# Reshaping a nanobody against bacteriohemerythrin

The target is bacteriohemerythrin from a Burkholderiaceae bacterium: MTHFVWTNNLNTGQPFIDEDHRKLVSMINTFHEFIEQGKGRDVTGKVLDNLITYYNVHFAREEMEMQRISYPLLEEHKQEHAGFIEEVTMLKKNFDSGATVNPVNVAHLLNDWLRNHIVKVDTKLAAALKAAK

The starting nanobody, numbered sequentially along its chain: DVQLVESGGGLVQAGGSLGLSCAASGTIGDRYPMGWYRQAPGKQREMVATSFRSGLTTYADSAKGRFTISRDNAKNTVYLQMNSLKPEDTAVYYCNYVKYSSGRGPYNYWGQGTQVTVSS

Modelled complex:
Amino acid sequence: MTHFVWTNNLNTGQPFIDEDHRKLVSMINTFHEFIEQGKGRDVTGKVLDNLITYYNVHFAREEMEMQRISYPLLEEHKQEHAGFIEEVTMLKKNFDSGATVNPVNVAHLLNDWLRNHIVKVDTKLAAALKAAK
Amino acid sequence: DVQLVESGGGLVQAGGSLGLSCAASGTIGDRYPMGWYRQAPGKQREMVATSFRSGLTTYADSAKGRFTISRDNAKNTVYLQMNSLKPEDTAVYYCNYVKYSSGRGPYNYWGQGTQVTVSS
């Protein structure tokens, strides 16, 4: 099973960030469950739509907080967000045009990006938010 | 800036095979989808295959099972192996690289194209 396993190093200590991340993990793991049932191809398009929508909401919350505290790494962090949204949007466009997409590989992309983003990027924001109190 | 250099096009008999390559140079980020598009006379340019940074690939239905995209990250090069070619595959094939930028939409870089002609 390639489910996203929550580990303690993903907890940033900021409640809204951690809550949003757990919801994203739940959505990704629901996709894994459909893949295990042999339904991955049927649901990939809807999963991508739902994830794009929720990621945009989550990123907007993070970016609002970055702006509120004049976060020094705001532009770098926004570039991480924009790059991901554009990549998933391109994948969705290819899928909608009839391209063959392997659902297992889509799920791996989603797992890897979210874990790396939390560990490398969101932890810095969470620390800055704590310091700004 | 990014430059794309394509090679491998040519004339091939139906049923044959042809390999294309495209080397990207310049400032390349690790978030760089690369792919192949094609344009036949009188038609719009269409996606053939895309390789995402994670190793995820996508293929047009017309290419599925016959074409394989691969990449060499050390050389920033993407390849398209085309097998079981048909006259309908005749087109100019273009390499594509997508650069992301905060606050702007994605920017697409294109090669000059390489002609593939499949004779019966």

The site is a helical surface on the target, running from Gln79 to Asn94 and including Asn105, Val106 and Leu109, with a loop from Gly98 to Asn102. Its nonpolar residues Met90 and Leu91 lie beside the acidic Glu86 and Glu87. Every structure and binding outcome described here is computed, not measured. Each round alters the nanobody's working design, the best version so far, and is judged against it.

## Round 1: F52N

With F52N in CDR2, predicted affinity falls. Phe52 lies against the target's Glu87, Met90 and Leu91, while the variant has no reliably modelled pose. A small polar amide probably cannot cover this largely nonpolar patch as the ring does. Phe52 stays.

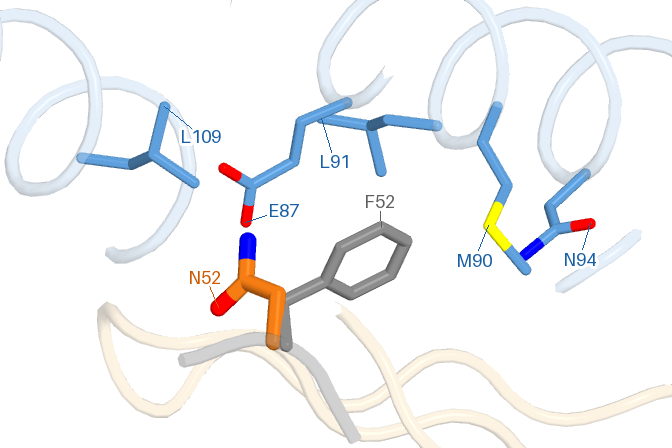
F52N overlaid on the earlier pose near target Glu87, Met90 and Leu91, with the old side chain gray, the new one orange and target residues blue. Here and below, any dashes link polar atoms that lie close in one sampled model; the text counts only contacts that most of the models share.

## Round 2: S101G

The CDR3 swap S101G is expected to give a stronger binder. Ser101 only grazes the target's Ala82, whereas Gly101 hydrogen-bonds through its backbone to the target's Glu86. Glycine's flexibility may help the loop settle against the carboxylate. Although the nanobody's Ser54 loses its packing against target Leu109, this becomes the working design.

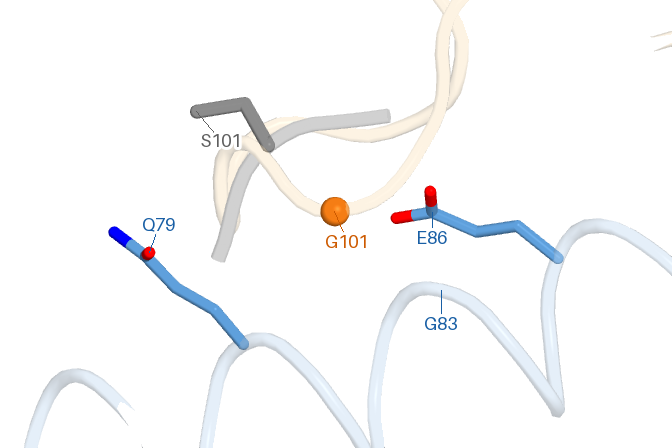
S101G with target Gln79, Gly83 and Glu86.

## Round 3: N96M

Predicted affinity falls sharply with N96M, at the base of CDR3. Asn96 has no lasting contact with the target, so the contacts cannot explain why the variant's placement becomes uncertain. Asn96 is kept, and may help support the loop.

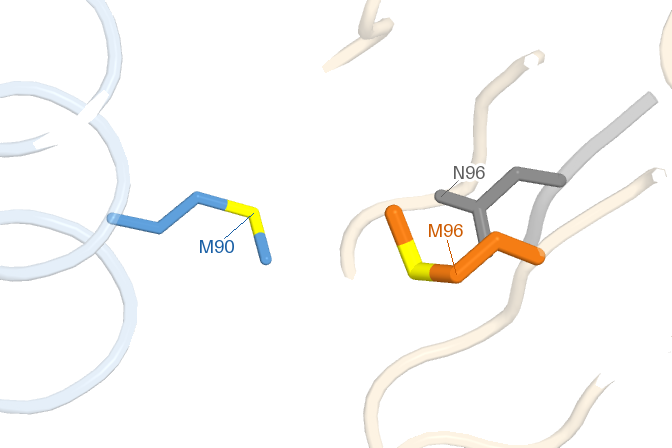
N96M with target Met90.

## Round 4: T58L and Y100I

Pairing T58L in CDR2 with Y100I in CDR3 is expected to make a much weaker binder. Thr58 hydrogen-bonds to the target's Asn94 and touches its Val101, while Tyr100 lies across target Gly83, Glu86 and Glu87. No dependable pose emerges for the variant. Leucine could crowd the target's loop, or isoleucine could be a poor substitute for a flat ring. Both swaps are dropped.

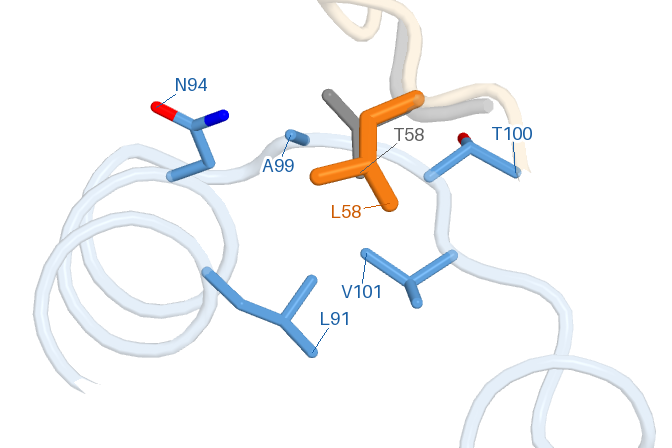
T58L overlaid on the earlier pose near target Asn94, Thr100 and Val101.

## Round 5: L56G

L56G in CDR2 brings a steep fall in predicted affinity. Leu56 nestles among the target's Leu91, Asn105 and Val106, and without it the complex cannot be modelled with confidence. Glycine presumably leaves this hydrophobic niche empty, so leucine remains.

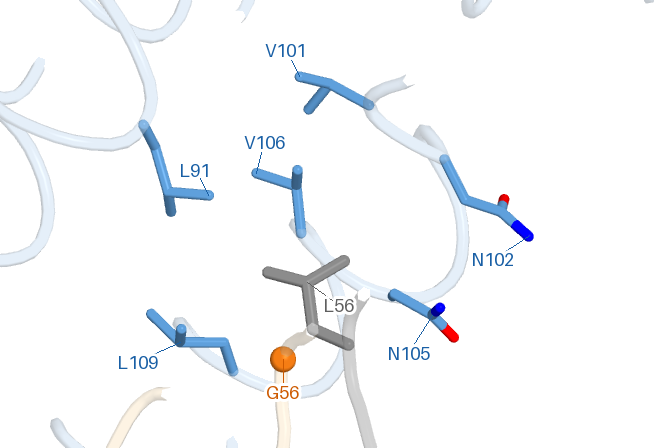
L56G with target Leu91, Asn105 and Val106.

## Round 6: T58A and Y100F

When T58A and Y100F come together, predicted affinity rises. Ala58 gives up threonine's hydrogen bond to target Asn94 and only brushes that residue and the neighboring loop. Phe100 keeps tyrosine's contacts with target Gly83, Glu86 and Glu87 and also reaches Met90. Extra nonpolar packing may outweigh the lost bond, though neither swap is tested alone. Both enter the working design.

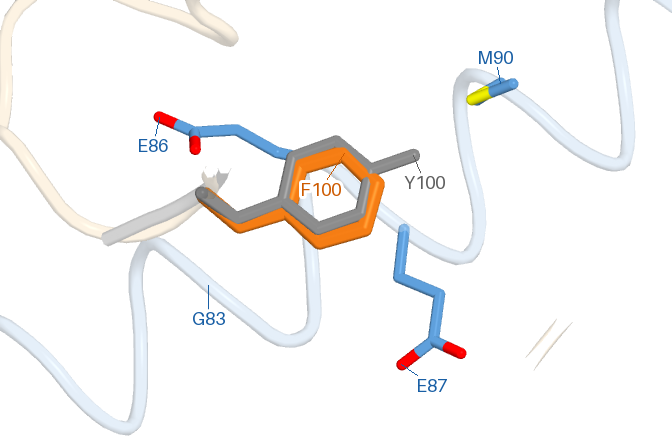
Y100F with target Gly83, Glu86, Glu87 and Met90.

## Round 7: G101D

G101D is expected to be a far weaker binder. Gly101 bonds through its backbone to the target's Glu86, but the aspartate variant finds no convincing pose. It likely suffers both from reduced flexibility and from placing one negative charge near another. Glycine is retained.

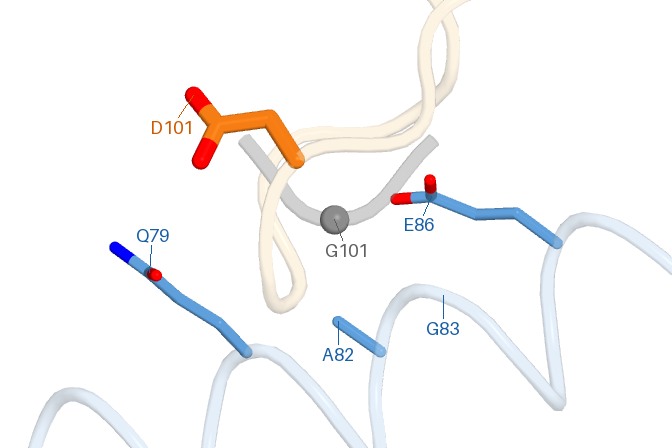
G101D overlaid on the earlier pose near target Gln79, Ala82, Gly83 and Glu86.

## Round 8: F100S

Predicted affinity drops steeply with F100S. The Phe100 ring covers the target's helix from Gly83 to Met90, and with serine the binding pose is unresolved. Target Gly83, having no side chain, offers a flat surface that probably suits a ring much better than a small polar group. Phe100 stays.

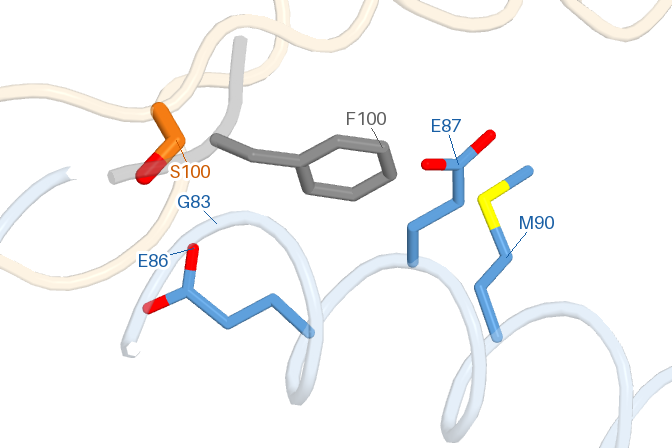
F100S overlaid on the earlier pose near target Gly83, Glu86, Glu87 and Met90.

## Round 9: G101N

With G101N, a weaker binder is expected. Asn101 preserves the backbone bond to target Glu86, so that bond alone does not explain glycine's advantage. The nanobody's Pro106 loses contact with Glu86, while its Ser54 regains target Leu109. A side chain here may shift the loop unfavorably, and the swap is discarded.

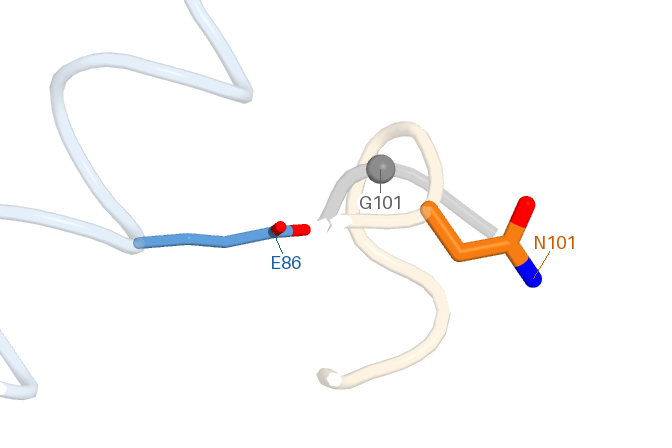
G101N near target Glu86, with the old binder overlaid on the new pose.

## Round 10: F100H and S102N

Combining F100H and S102N in CDR3 makes predicted affinity fall a long way. Beforehand, Phe100 covers the target's helix and Ser102 just skims its Glu86; afterward, no pose is trustworthy. The more polar histidine may suit target Met90 poorly, but asparagine could equally be responsible. Neither is kept.

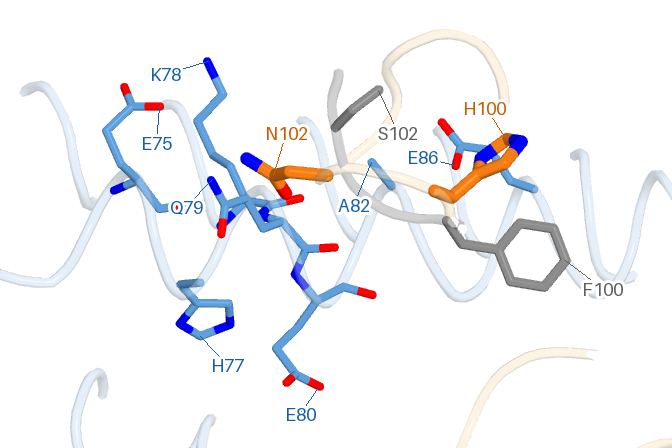
F100H and S102N overlaid on the earlier pose near target Gln79, Glu80, Ala82 and Glu86.

## Round 11: F100Y and S102N

F100Y with S102N is also expected to be a much weaker binder. Phe100's packing and Ser102's light touch on target Glu86 again give way to an uncertain pose. Earlier designs accommodate Tyr100, which casts suspicion on Asn102, although those designs also have Thr58. The working design is unchanged.

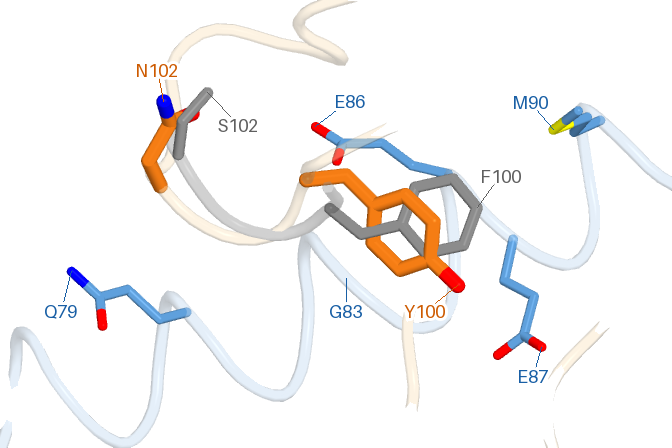
F100Y and S102N with target Gln79, Gly83, Glu86, Glu87 and Met90.

## Round 12: S54F and S102D

Predicted affinity holds about level with S54F in CDR2 and S102D in CDR3. Where Ser54 scarcely reaches the target's Leu109, Phe54 rests against it and against target Asp112. Asp102, however, replaces serine's glancing contact with a negative charge close to target Glu86. Added packing and repulsion may cancel, and the pair is not adopted.

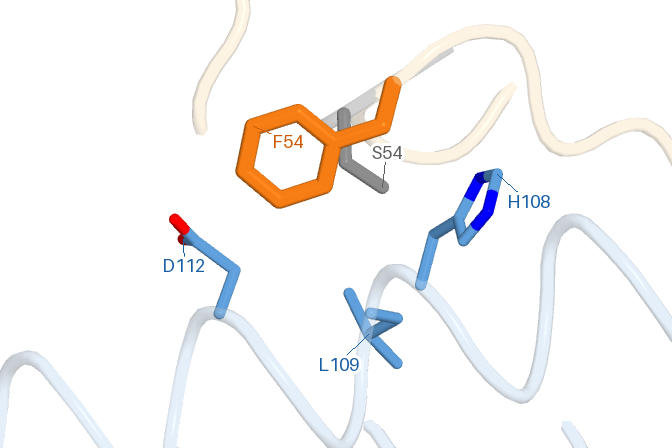
S54F with target His108, Leu109 and Asp112.

## Round 13: P33A

The CDR1 swap P33A raises predicted affinity. Alanine touches the target's Met90 just as proline does, and the new contacts appear elsewhere: the nanobody's Arg31 meets target Gly83, Ser54 meets Leu109, and Leu56 meets Val101. Removing the rigid proline ring may let the loops seat more closely. Ala33 joins the working design.

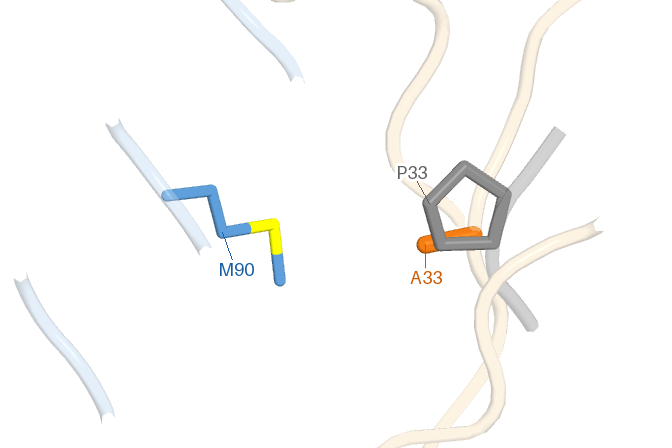
P33A with target Met90.

## Round 14: T57L

T57L in CDR2 leaves predicted affinity essentially unchanged. Threonine and leucine both merely graze the target's Thr100, Val101 and Asn102, so the larger side chain seems to find nothing more to bury. Thr57 remains.

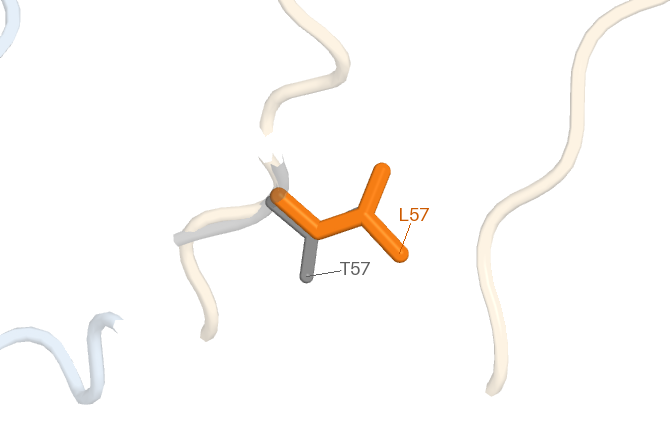
T57L, with no target residue close enough to draw.

## Round 15: D30S

D30S in CDR1 is expected to give neither a stronger nor a weaker binder. Neither residue holds a contact with the target, so the charge is probably too remote to matter. Asp30 stays.

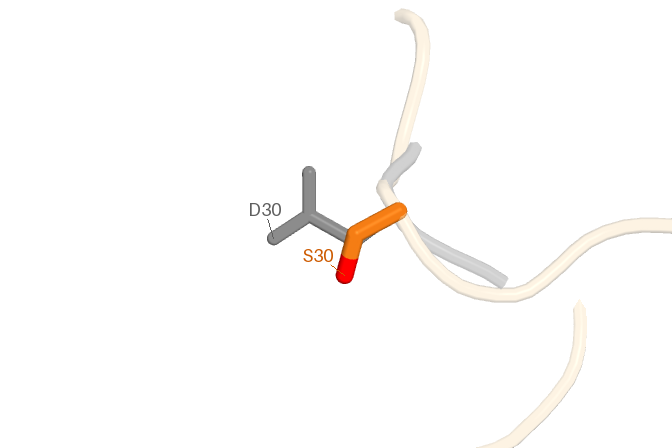
D30S, with no target residue near enough to show.

## Round 16: F52Y and G101Q

Together, F52Y and G101Q cause a large fall in predicted affinity. Tyr52 keeps phenylalanine's packing and adds hydrogen bonds to the target's Asn94 and the backbone of its Leu91. Gln101 retains the backbone bond to target Glu86, while the nanobody's Ser54 slips off target Leu109. These contacts hardly explain so large a loss. Giving up Gly101 is a plausible cause, as in earlier rounds, but burying the tyrosine hydroxyl may also cost something. Both swaps are set aside.

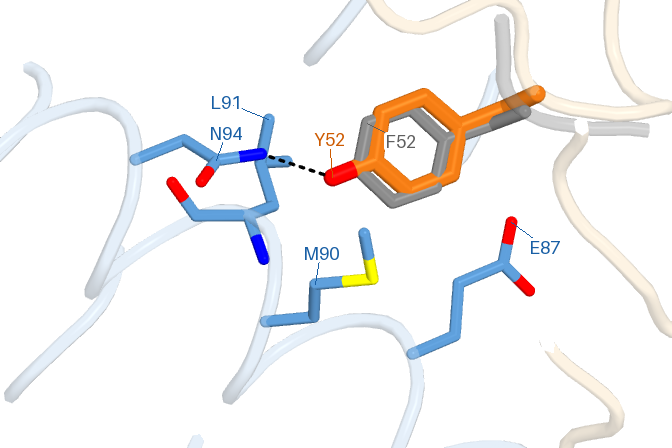
F52Y with target Glu87, Met90, Leu91 and Asn94.

## Round 17: V98A and Y107E

The CDR3 pair V98A and Y107E is expected to make a stronger binder. Ala98 touches the target's Met90 as valine does, and position 107 has no persistent target contact before or after. The backbones of the nanobody's Gly103 and Arg104 now hydrogen-bond to target Glu86, while Arg31, Leu56 and Pro106 lose contact with target Gly83, Val101 and Glu86, respectively. Either swap could be helping CDR3 close around the glutamate. Both are carried forward.

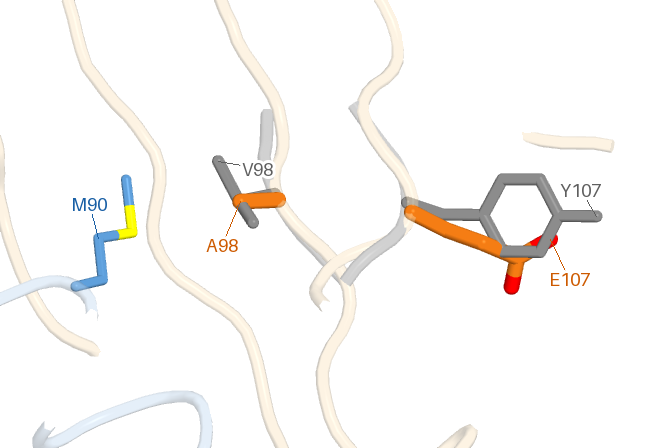
V98A and Y107E with target Met90.

## The resulting design

The best design carries P33A, T58A, V98A, Y100F, S101G and Y107E: DVQLVESGGGLVQAGGSLGLSCAASGTIGDRYAMGWYRQAPGKQREMVATSFRSGLTAYADSAKGRFTISRDNAKNTVYLQMNSLKPEDTAVYYCNYAKFGSGRGPENYWGQGTQVTVSS

It is expected to be a much stronger binder than the starting nanobody, and its interface is modelled with confidence.

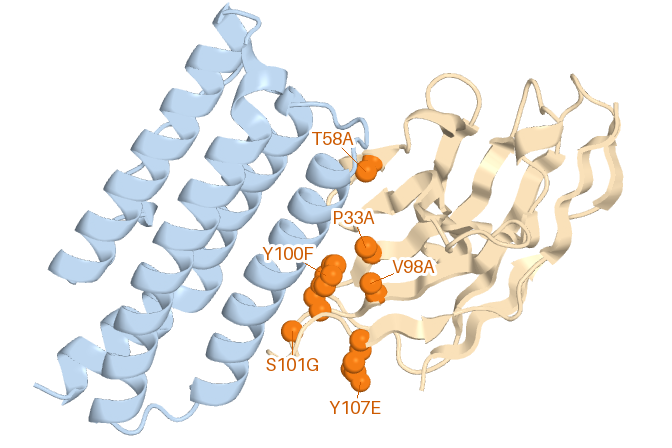
The whole final complex, with the target pale blue, the nanobody pale orange and side chains that differ from the start as orange spheres.

## What this target wants

The predictions favor a hydrophobic center. The binder's Phe52 covers target Glu87, Met90 and Leu91, its Phe100 lies over target Gly83 and reaches Met90, and its Leu56 fits among target Leu91, Val106 and Leu109. Small side chains suit binder position 33 and, on evidence from paired swaps only, positions 58 and 98.

They also favor meeting the target's Glu86 with backbone hydrogen bonds, supplied by the binder's Gly101, Gly103, Arg104 and Gly105. Glycine is the best residue tried at 101. At the edges, the binder's Arg31 forms a salt bridge with target Glu80, Tyr59 pairs backbone to backbone with target Thr100, and framework Met47 and Lys64 touch target Asn94 and Thr100, though no round tests these positions.

The predictions argue against stripping the large side chains at binder positions 52, 56 and 100, putting aspartate or asparagine at 101, or replacing Asn96 with methionine. Asn102 is suspect but never isolated, and the swaps tried at 30 and 57 offer no predicted gain.